The surface covered by this antibody Fv combines a nonpolar stretch, rich in methionine and running from a loop into a helix, with neighbouring strands and a rim of polar side chains. It belongs to a polyhydroxyalkanoic acid system protein from Spongiibacteraceae, and the sequence shown may be one domain of it.

Target sequence: MANIQITHDYTMPADELKAKIDELAAEMAGRYQLQCTWSADNCMKFQRSGASGEIRINDGHLALSLKLGMMLGAFKSTIEKDMKKFLIDTIR

Starting design: VH: EVKLVESGGGLVKPGGSLKLSCAASGFTISDYLMSWVRQTADKRLEWVASIFKEDDPAYSGSVKGRFTISRDIARNILYLQMSSLRSEDTAMYYCARVTRSIIAFDHWGQGTLVTVSS VL: DVVVTQTPLSLPVSLGDQASISCRSSEVDPDDNDNNEVEWYLQKPGQSPKLLIYKASNRYPGVPDRFSGSGSGTDFTLKISRVEAEDLGVYYCFDQGIYSDKFGGGTKLEIK

Folding the sequences together gives this model.
Amino acid sequence: MANIQITHDYTMPADELKAKIDELAAEMAGRYQLQCTWSADNCMKFQRSGASGEIRINDGHLALSLKLGMMLGAFKSTIEKDMKKFLIDTIR
Amino acid sequence: EVKLVESGGGLVKPGGSLKLSCAASGFTISDYLMSWVRQTADKRLEWVASIFKEDDPAYSGSVKGRFTISRDIARNILYLQMSSLRSEDTAMYYCARVTRSIIAFDHWGQGTLVTVSS
Amino acid sequence: DVVVTQTPLSLPVSLGDQASISCRSSEVDPDDNDNNEVEWYLQKPGQSPKLLIYKASNRYPGVPDRFSGSGSGTDFTLKISRVEAEDLGVYYCFDQGIYSDKFGGGTKLEIK
Repeated sequence: MANIQITHDYTMPADELKAKIDELAAEMAGRYQLQCTWSADNCMKFQRSGASGEIRINDGHLALSLKLGMMLGAFKSTIEKDMKKFLIDTIR
Repeated sequence: EVKLVESGGGLVKPGGSLKLSCAASGFTISDYLMSWVRQTADKRLEWVASIFKEDDPAYSGSVKGRFTISRDIARNILYLQMSSLRSEDTAMYYCARVTRSIIAFDHWGQGTLVTVSS
Repeated sequence: DVVVTQTPLSLPVSLGDQASISCRSSEVDPDDNDNNEVEWYLQKPGQSPKLLIYKASNRYPGVPDRFSGSGSGTDFTLKISRVEAEDLGVYYCFDQGIYSDKFGGGTKLEIK
């Protein structure tokens, strides 16, 4: 089992942030077939067979976590790099 | 046109080492999650190891610390270095490709037999 | 640990029969919200396994439509509507999940 944990600071307004998180969700769905759903105003869940996680918004801070099964753990650094790049490029 | 050919199997004593190879053609192994799956004499299948990038190899608990999966991207070859072999490691070892879009073993080689026996 | 059980272990049939094979996992991870999925593989005598079904119900390209998969959670089924000689062999499910990634024990489809 492998785990990804990313923290990211932001200053943009909350409605703009949520739109950018929706863009991240579309990328993750396309690349890794993660089903992404808002479970609360401040929490998006990521799910598929062999992977589960969330991105949580805490007033200027994002916390992203993703749990990967043993076989899917082989994708860990690729997924982590993709998520970090998206956050850096898109969420200020 | 996708083809996977395993080699390097043989008879080895307990505690010994062996390196398996899987030559791939018709696709580029660096684009896929490449895996080893083994089949014991009772016909049970067990996932052994997978690799997509060298810094993220994944192993089953039964082989962790004893086996190393690796690749030669320039030659399009997947490897499995086996060490501290046990009788329980006796199996037909298959090289298998995992599709990027559906995450399933979509192509398998014909296997190479490893026998660990005194 | 998750245990993946296939039933029956042996399924004797006549050609043209319907066949049904079950794959069950010992538990659903409560954090997965039914995220476990199965694949189905056929290993014909003297051959390596071949992918038939992925994500529980999707046929891999080239697989005849007499094969169908269904189920969710801990219970999955493969059905063959009319068994042909080329369908004989051992069927394996692979239970994919955060805590599983395990094959079932196999079901041998053979002539009565």

Every structure and binding outcome here is a prediction from a modelled interface, not a measurement. Binder residues are marked VH or VL and numbered sequentially along each chain; unmarked residues belong to the target.

The first variant carries VH L33->F and VH A58->I, and its predicted binding is far weaker than that of the starting design. Originally VH L33, in CDR-H1, rests against A74 and F75, and VH A58, in CDR-H2, against A74. Both substitutions add bulk beside the target helix, so crowding is plausible, but the variant cannot be placed reliably on the target. Neither is kept.

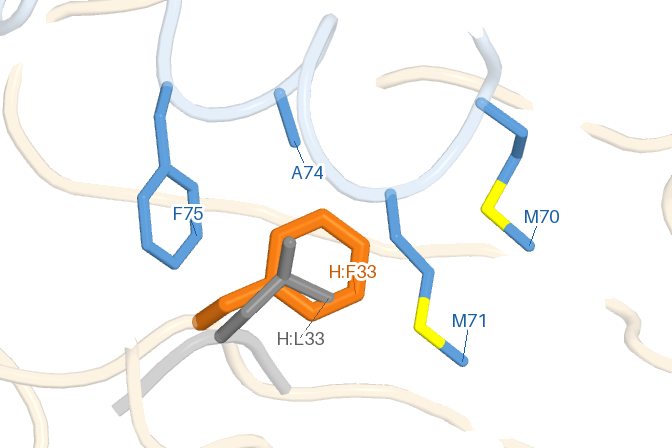
VH L33->F near target M70, M71, A74 and F75, with the old side chain gray, the new one orange and target residues blue. Dashes in these pictures mark polar contacts in a single prediction; some don't hold up in repeat predictions, and the text doesn't count them.

With VH I51->P, VH D56->P and VL I98->Y, the binder is predicted to be far looser. In the starting design VH I51 grazes A74, VH D56 hydrogen-bonds to S77, and VL I98, in CDR-L3, lies against M1, G50, A51, S52 and K67. Proline restricts the backbone and has no polar side chain, which may disrupt CDR-H2, though no dependable structure emerges to confirm this. The starting design stands.

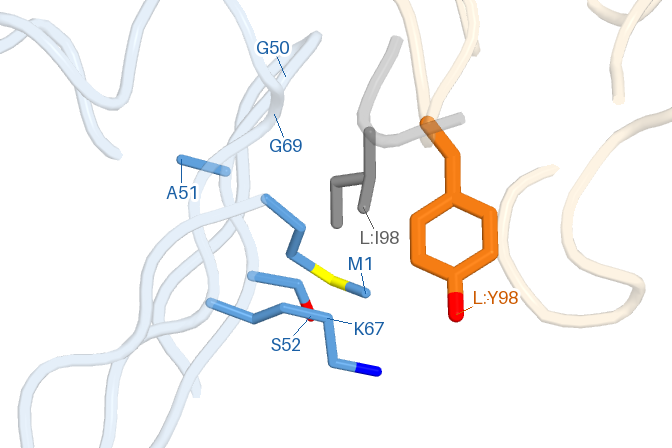
VL I98->Y, laid onto the earlier design's pose, near target M1, G50, A51, S52 and K67.

Under VH K53->D, VH D56->N and VL D101->A, predicted affinity goes up. VH N56 preserves the hydrogen bonds to S77, while VH position 53 remains at the fringe of the helix. VL A101 gives up hydrogen bonds to the backbone of M70 and M71, but removing a charge beside that nonpolar patch may repay the loss. Elsewhere VH R100 gains a hydrogen bond to Y32. The credit cannot be divided, and all three substitutions are carried forward.

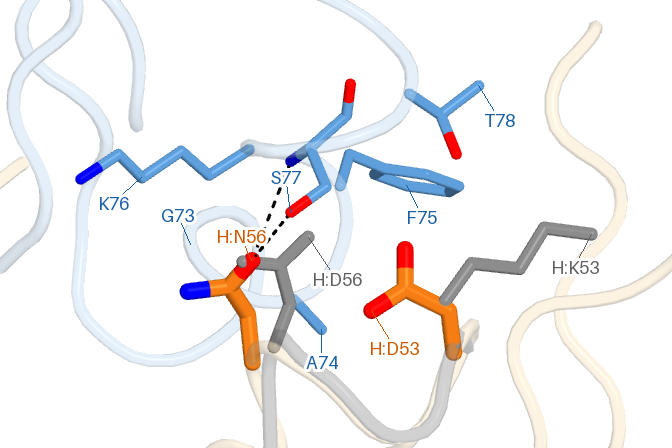
VH D56->N and VH K53->D beside the target stretch from G73 to T78.

For VL Y99->S, computed binding is steady. The tyrosine leans on M1, whereas serine only brushes M70, and VH I103 picks up contact with F75. The ring appears to contribute little, and the best design so far is unchanged.

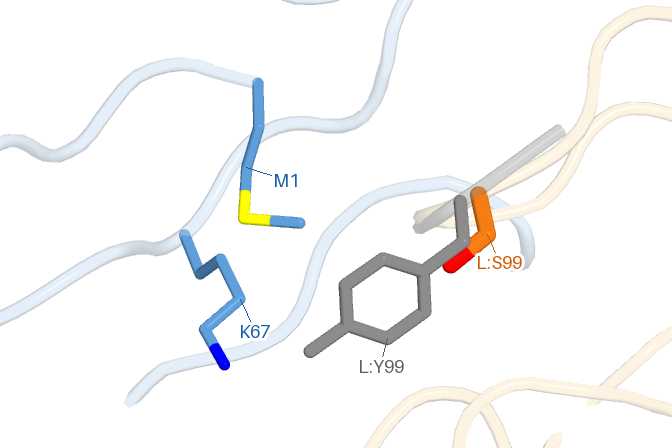
VL Y99->S near target M1 and K67.

With VH A58->W, VL D31->W and VL G97->L, the modelled complex seems far more loosely bound. VH W58 exchanges the alanine's contact with M71 for G73, A74 and a hydrogen bond to the M70 backbone, while nearby VH N56 loses its hold on A74, K76 and the S77 backbone. VL W31 replaces a salt bridge to K67 with simple packing, and VL L97 hardly meets the target. Bulk may be displacing useful polar contacts; the set is discarded.

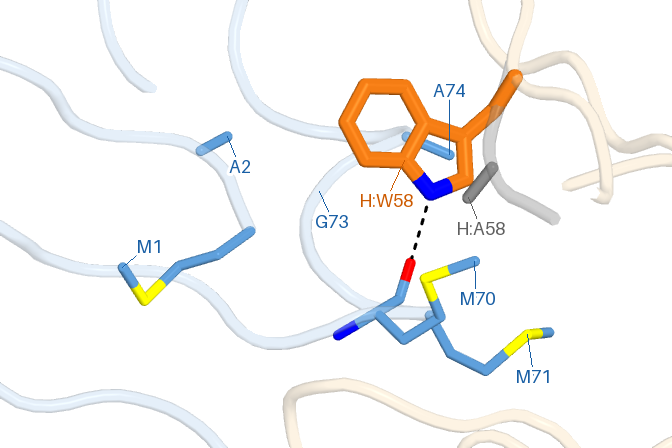
VH A58->W near target M70, M71, G73 and A74.

The next variant combines VH L33->M, VL D34->G and VL E37->L, and its predicted binding is on par with the best design so far. Flexible VH M33 covers M71 and F75 as leucine does, VL L37 meets S49 as glutamate does, and VL position 34 has no lasting contact either way. Similar contacts fit a similar outcome, and the substitutions are not adopted.

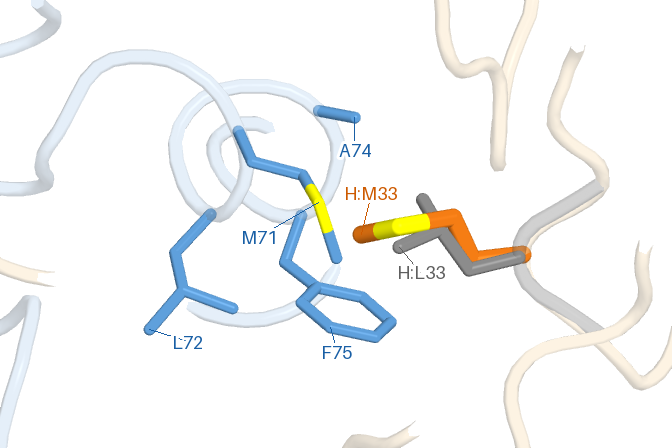
VH L33->M near target M71, L72, A74 and F75.

VH F52->I with VL N36->T gives a binder expected to be looser. The ring of VH F52 spans F75 and T78, but isoleucine reaches only F75, and VH L33 loses M71. Since VL position 36 skims S49 before and after, the missing aromatic face is the likelier cause, although it is not tested alone. Both are dropped.

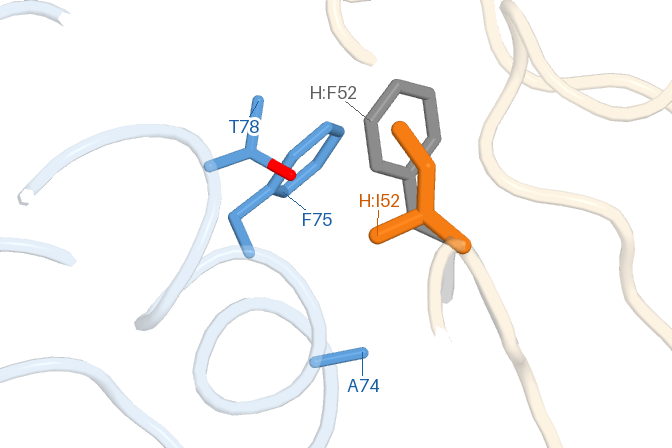
VH F52->I near target A74, F75 and T78.

Under VH I103->V, VL N36->A and VL G97->I, predicted affinity goes down. In CDR-H3, the shorter VH V103 keeps R48 and L72 but trades Y32 for M71. VL A36 loses a faint contact with S49, and VL I97 adds bulk without packing firmly. Either the shortened side chain or the loss of glycine's backbone freedom could be responsible, and none of the three is retained.

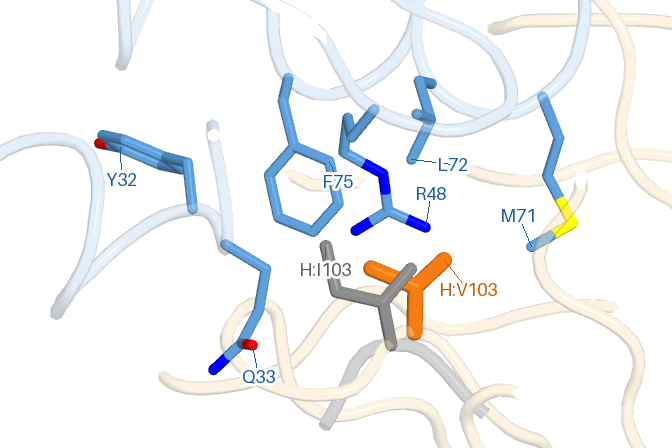
VH I103->V near target Y32, R48, M71 and L72.

For VH D55->H, VL G97->L and VL I98->S, computed binding is far lower. Serine cannot reproduce the packing of VL I98 on G50, A51 and K67, and VL L97 finds no stable partner. VH position 55 stays marginal beside S77. VL F94 also loses M71 and VH I103 loses R48, suggesting that an altered CDR-L3 unsettles its surroundings. The variant is set aside.

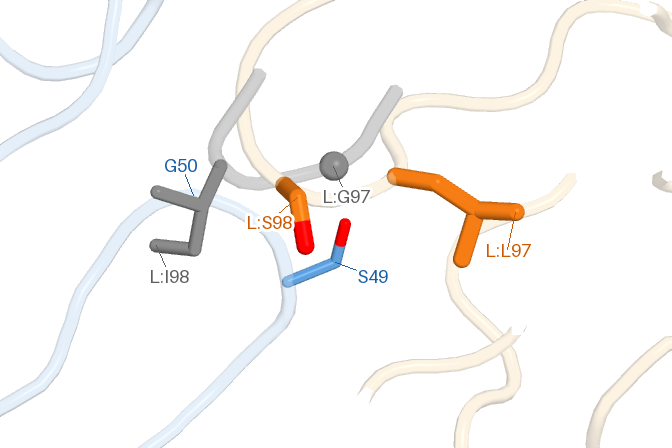
VL I98->S and VL G97->L near target S49 and G50, with the old binder laid onto the new pose.

With VL Y99->K, the modelled complex seems just as tightly bound. Lysine gives up the contact with M1 and forms no lasting replacement, while VH D55 gains a hydrogen bond to S77. As with serine, the tyrosine looks dispensable, but it stays in the design.

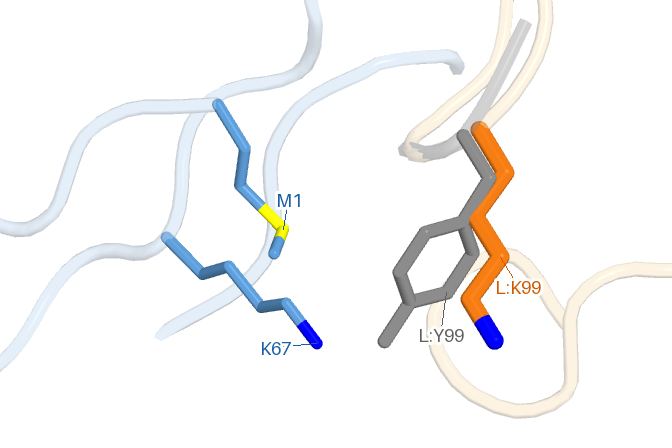
VL Y99->K near target M1 and K67.

Here VH L33->F is assessed alone, and predicted binding is weaker than that of the best design so far. The ring keeps F75 and exchanges M71 for L72 and A74. Although VH D55 gains a salt bridge to K81, VH R100 loses its hydrogen bond and packing with Y32, and VH S101 its backbone hydrogen bond to Q33. A rigid ring apparently disturbs CDR-H3 where leucine or methionine fits. Leucine remains.

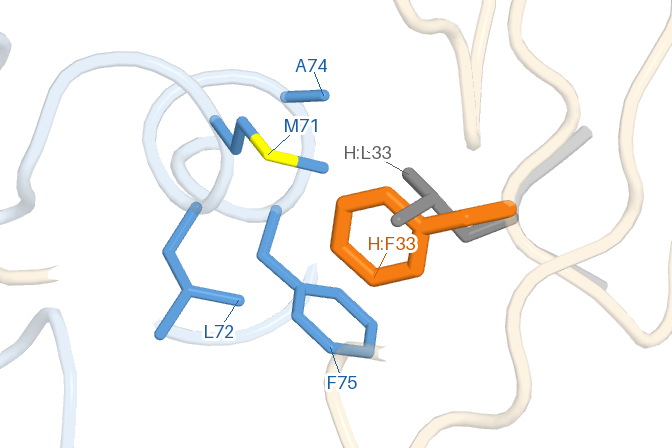
VH L33->F near target M71, L72, A74 and F75.

VL I98->Y on its own yields a binder predicted to be on par with the best design so far. Tyrosine keeps K67, reaches M1 and forms a backbone-to-backbone hydrogen bond with M70, but surrenders G50 and A51. Gains and losses seem to cancel, and it is not carried forward.

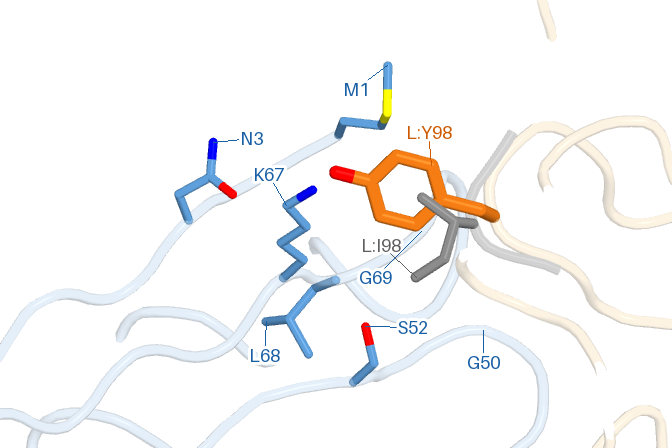
VL I98->Y near target M1, G50, S52, K67 and G69.

Under VL I98->F, predicted affinity goes up. Phenylalanine retains G50, A51 and K67, extends to M1, S52, L68 and G69, and also makes the backbone hydrogen bond with M70. Small target residues leave backbone exposed, which suits a flat ring; tyrosine's hydroxyl presumably prevents the same seating. This variant becomes the best design so far.

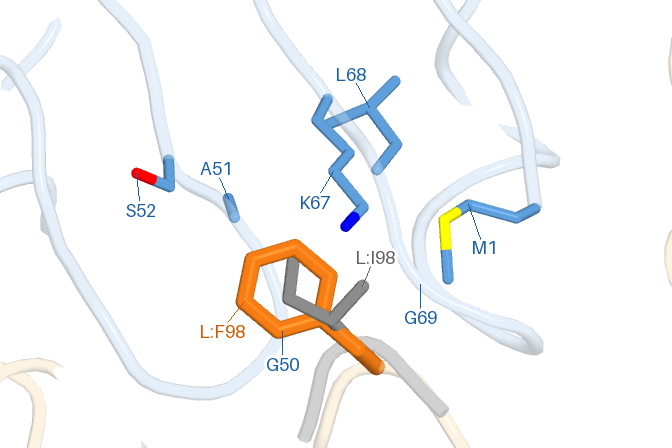
VL I98->F near target M1, G50 to S52 and K67 to G69.

For VH D53->T, VH N56->L and VL F94->L, computed binding is far lower. Beforehand, VH D53 hydrogen-bonds to T78, VH N56 hydrogen-bonds to S77, and VL F94 presses against M71. Leucine offers neither the amide's hydrogen bonds nor the ring's breadth, but without a trustworthy model of this complex the cause stays uncertain. Nothing is kept.

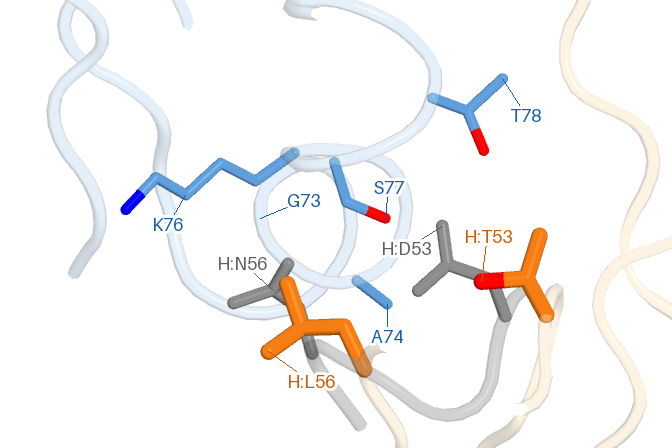
VH N56->L and VH D53->T near target A74, K76, S77 and T78.

With VH S50->T, VH I102->D and VL Y99->H, the modelled complex seems more loosely bound. VL H99 still meets M1, and both VH positions remain peripheral, so direct contacts explain little. Despite some gains elsewhere, VH R100 loses Y32 and F75, perhaps because the new carboxylate nearby diverts it. These substitutions are left behind.

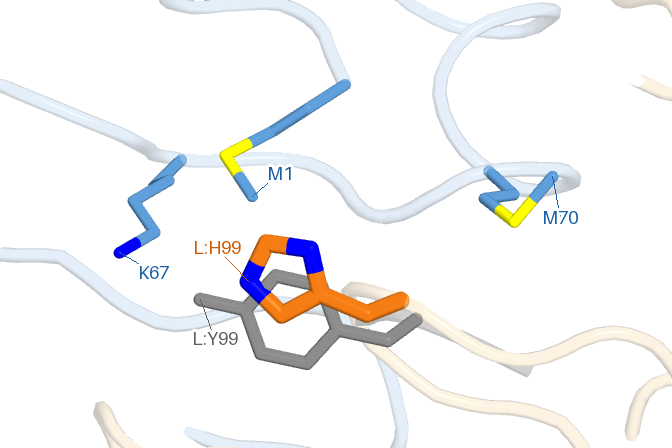
VL Y99->H near target M1, K67 and M70.

In the variant with VH N56->S and VL D32->G, predicted binding is stronger than that of the best design so far. Serine gives up the asparagine's packing on A74 and K76 and hydrogen-bonds to the backbone of A74 and S77. VH D53 gains a hydrogen bond to the T78 backbone and VH D55 a salt bridge to K81, while VH I103 shifts from Y32 and L72 to F75. The smaller side chain may let CDR-H2 settle against the helix, though VL G32, itself without lasting contact, could help indirectly. Both are kept.

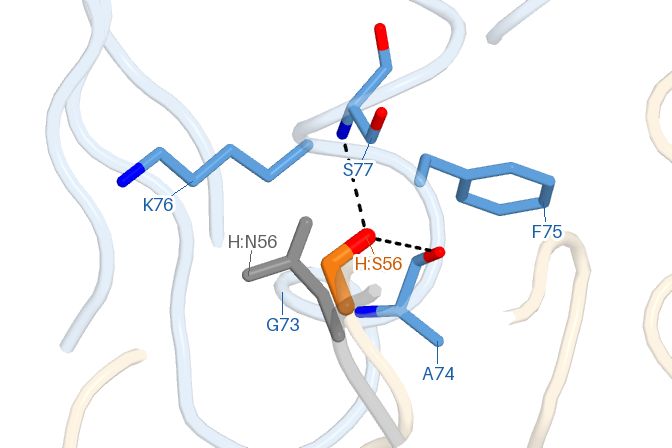
VH N56->S beside the target stretch from G73 to S77.

The best design overall carries VH K53->D, VH D56->S, VL D32->G, VL I98->F and VL D101->A, and is predicted to bind far more strongly than the start.

Final design: VH: EVKLVESGGGLVKPGGSLKLSCAASGFTISDYLMSWVRQTADKRLEWVASIFDEDSPAYSGSVKGRFTISRDIARNILYLQMSSLRSEDTAMYYCARVTRSIIAFDHWGQGTLVTVSS VL: DVVVTQTPLSLPVSLGDQASISCRSSEVDPDGNDNNEVEWYLQKPGQSPKLLIYKASNRYPGVPDRFSGSGSGTDFTLKISRVEAEDLGVYYCFDQGFYSAKFGGGTKLEIK

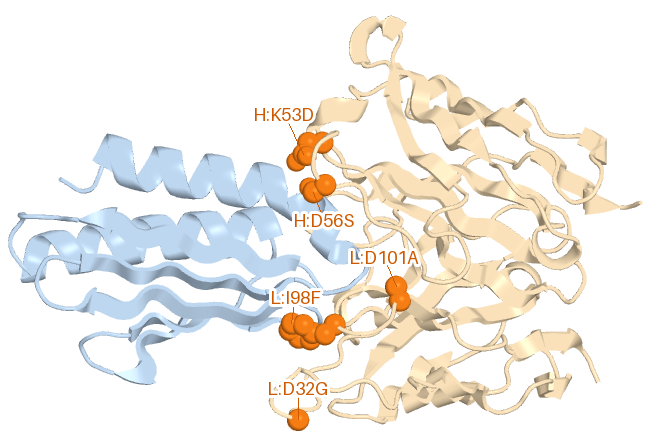
The final complex, with the target pale blue, the binder pale orange and side chains that differ from the start as orange spheres.

The predictions favor a closely fitted nonpolar centre: VH W47, VH F105 and VL F94 around M71, with an aromatic VH F52 and leucine or methionine at VH position 33 against F75. Over G50, A51 and K67, they prefer phenylalanine at VL position 98 to isoleucine or tyrosine. Along the helix they favor short polar side chains, with VH S56 bonding to backbone, VH D53 to T78 and VH D55 to S77 and K81. VL position 99 tolerates serine or lysine.

They disfavor phenylalanine at VH position 33 and changes that draw VH R100 away from Y32. Added bulk at VH A58 or VL G97, proline or leucine at VH position 56, and serine at VL position 98 also accompany weaker predicted binding, although each appears only alongside other substitutions.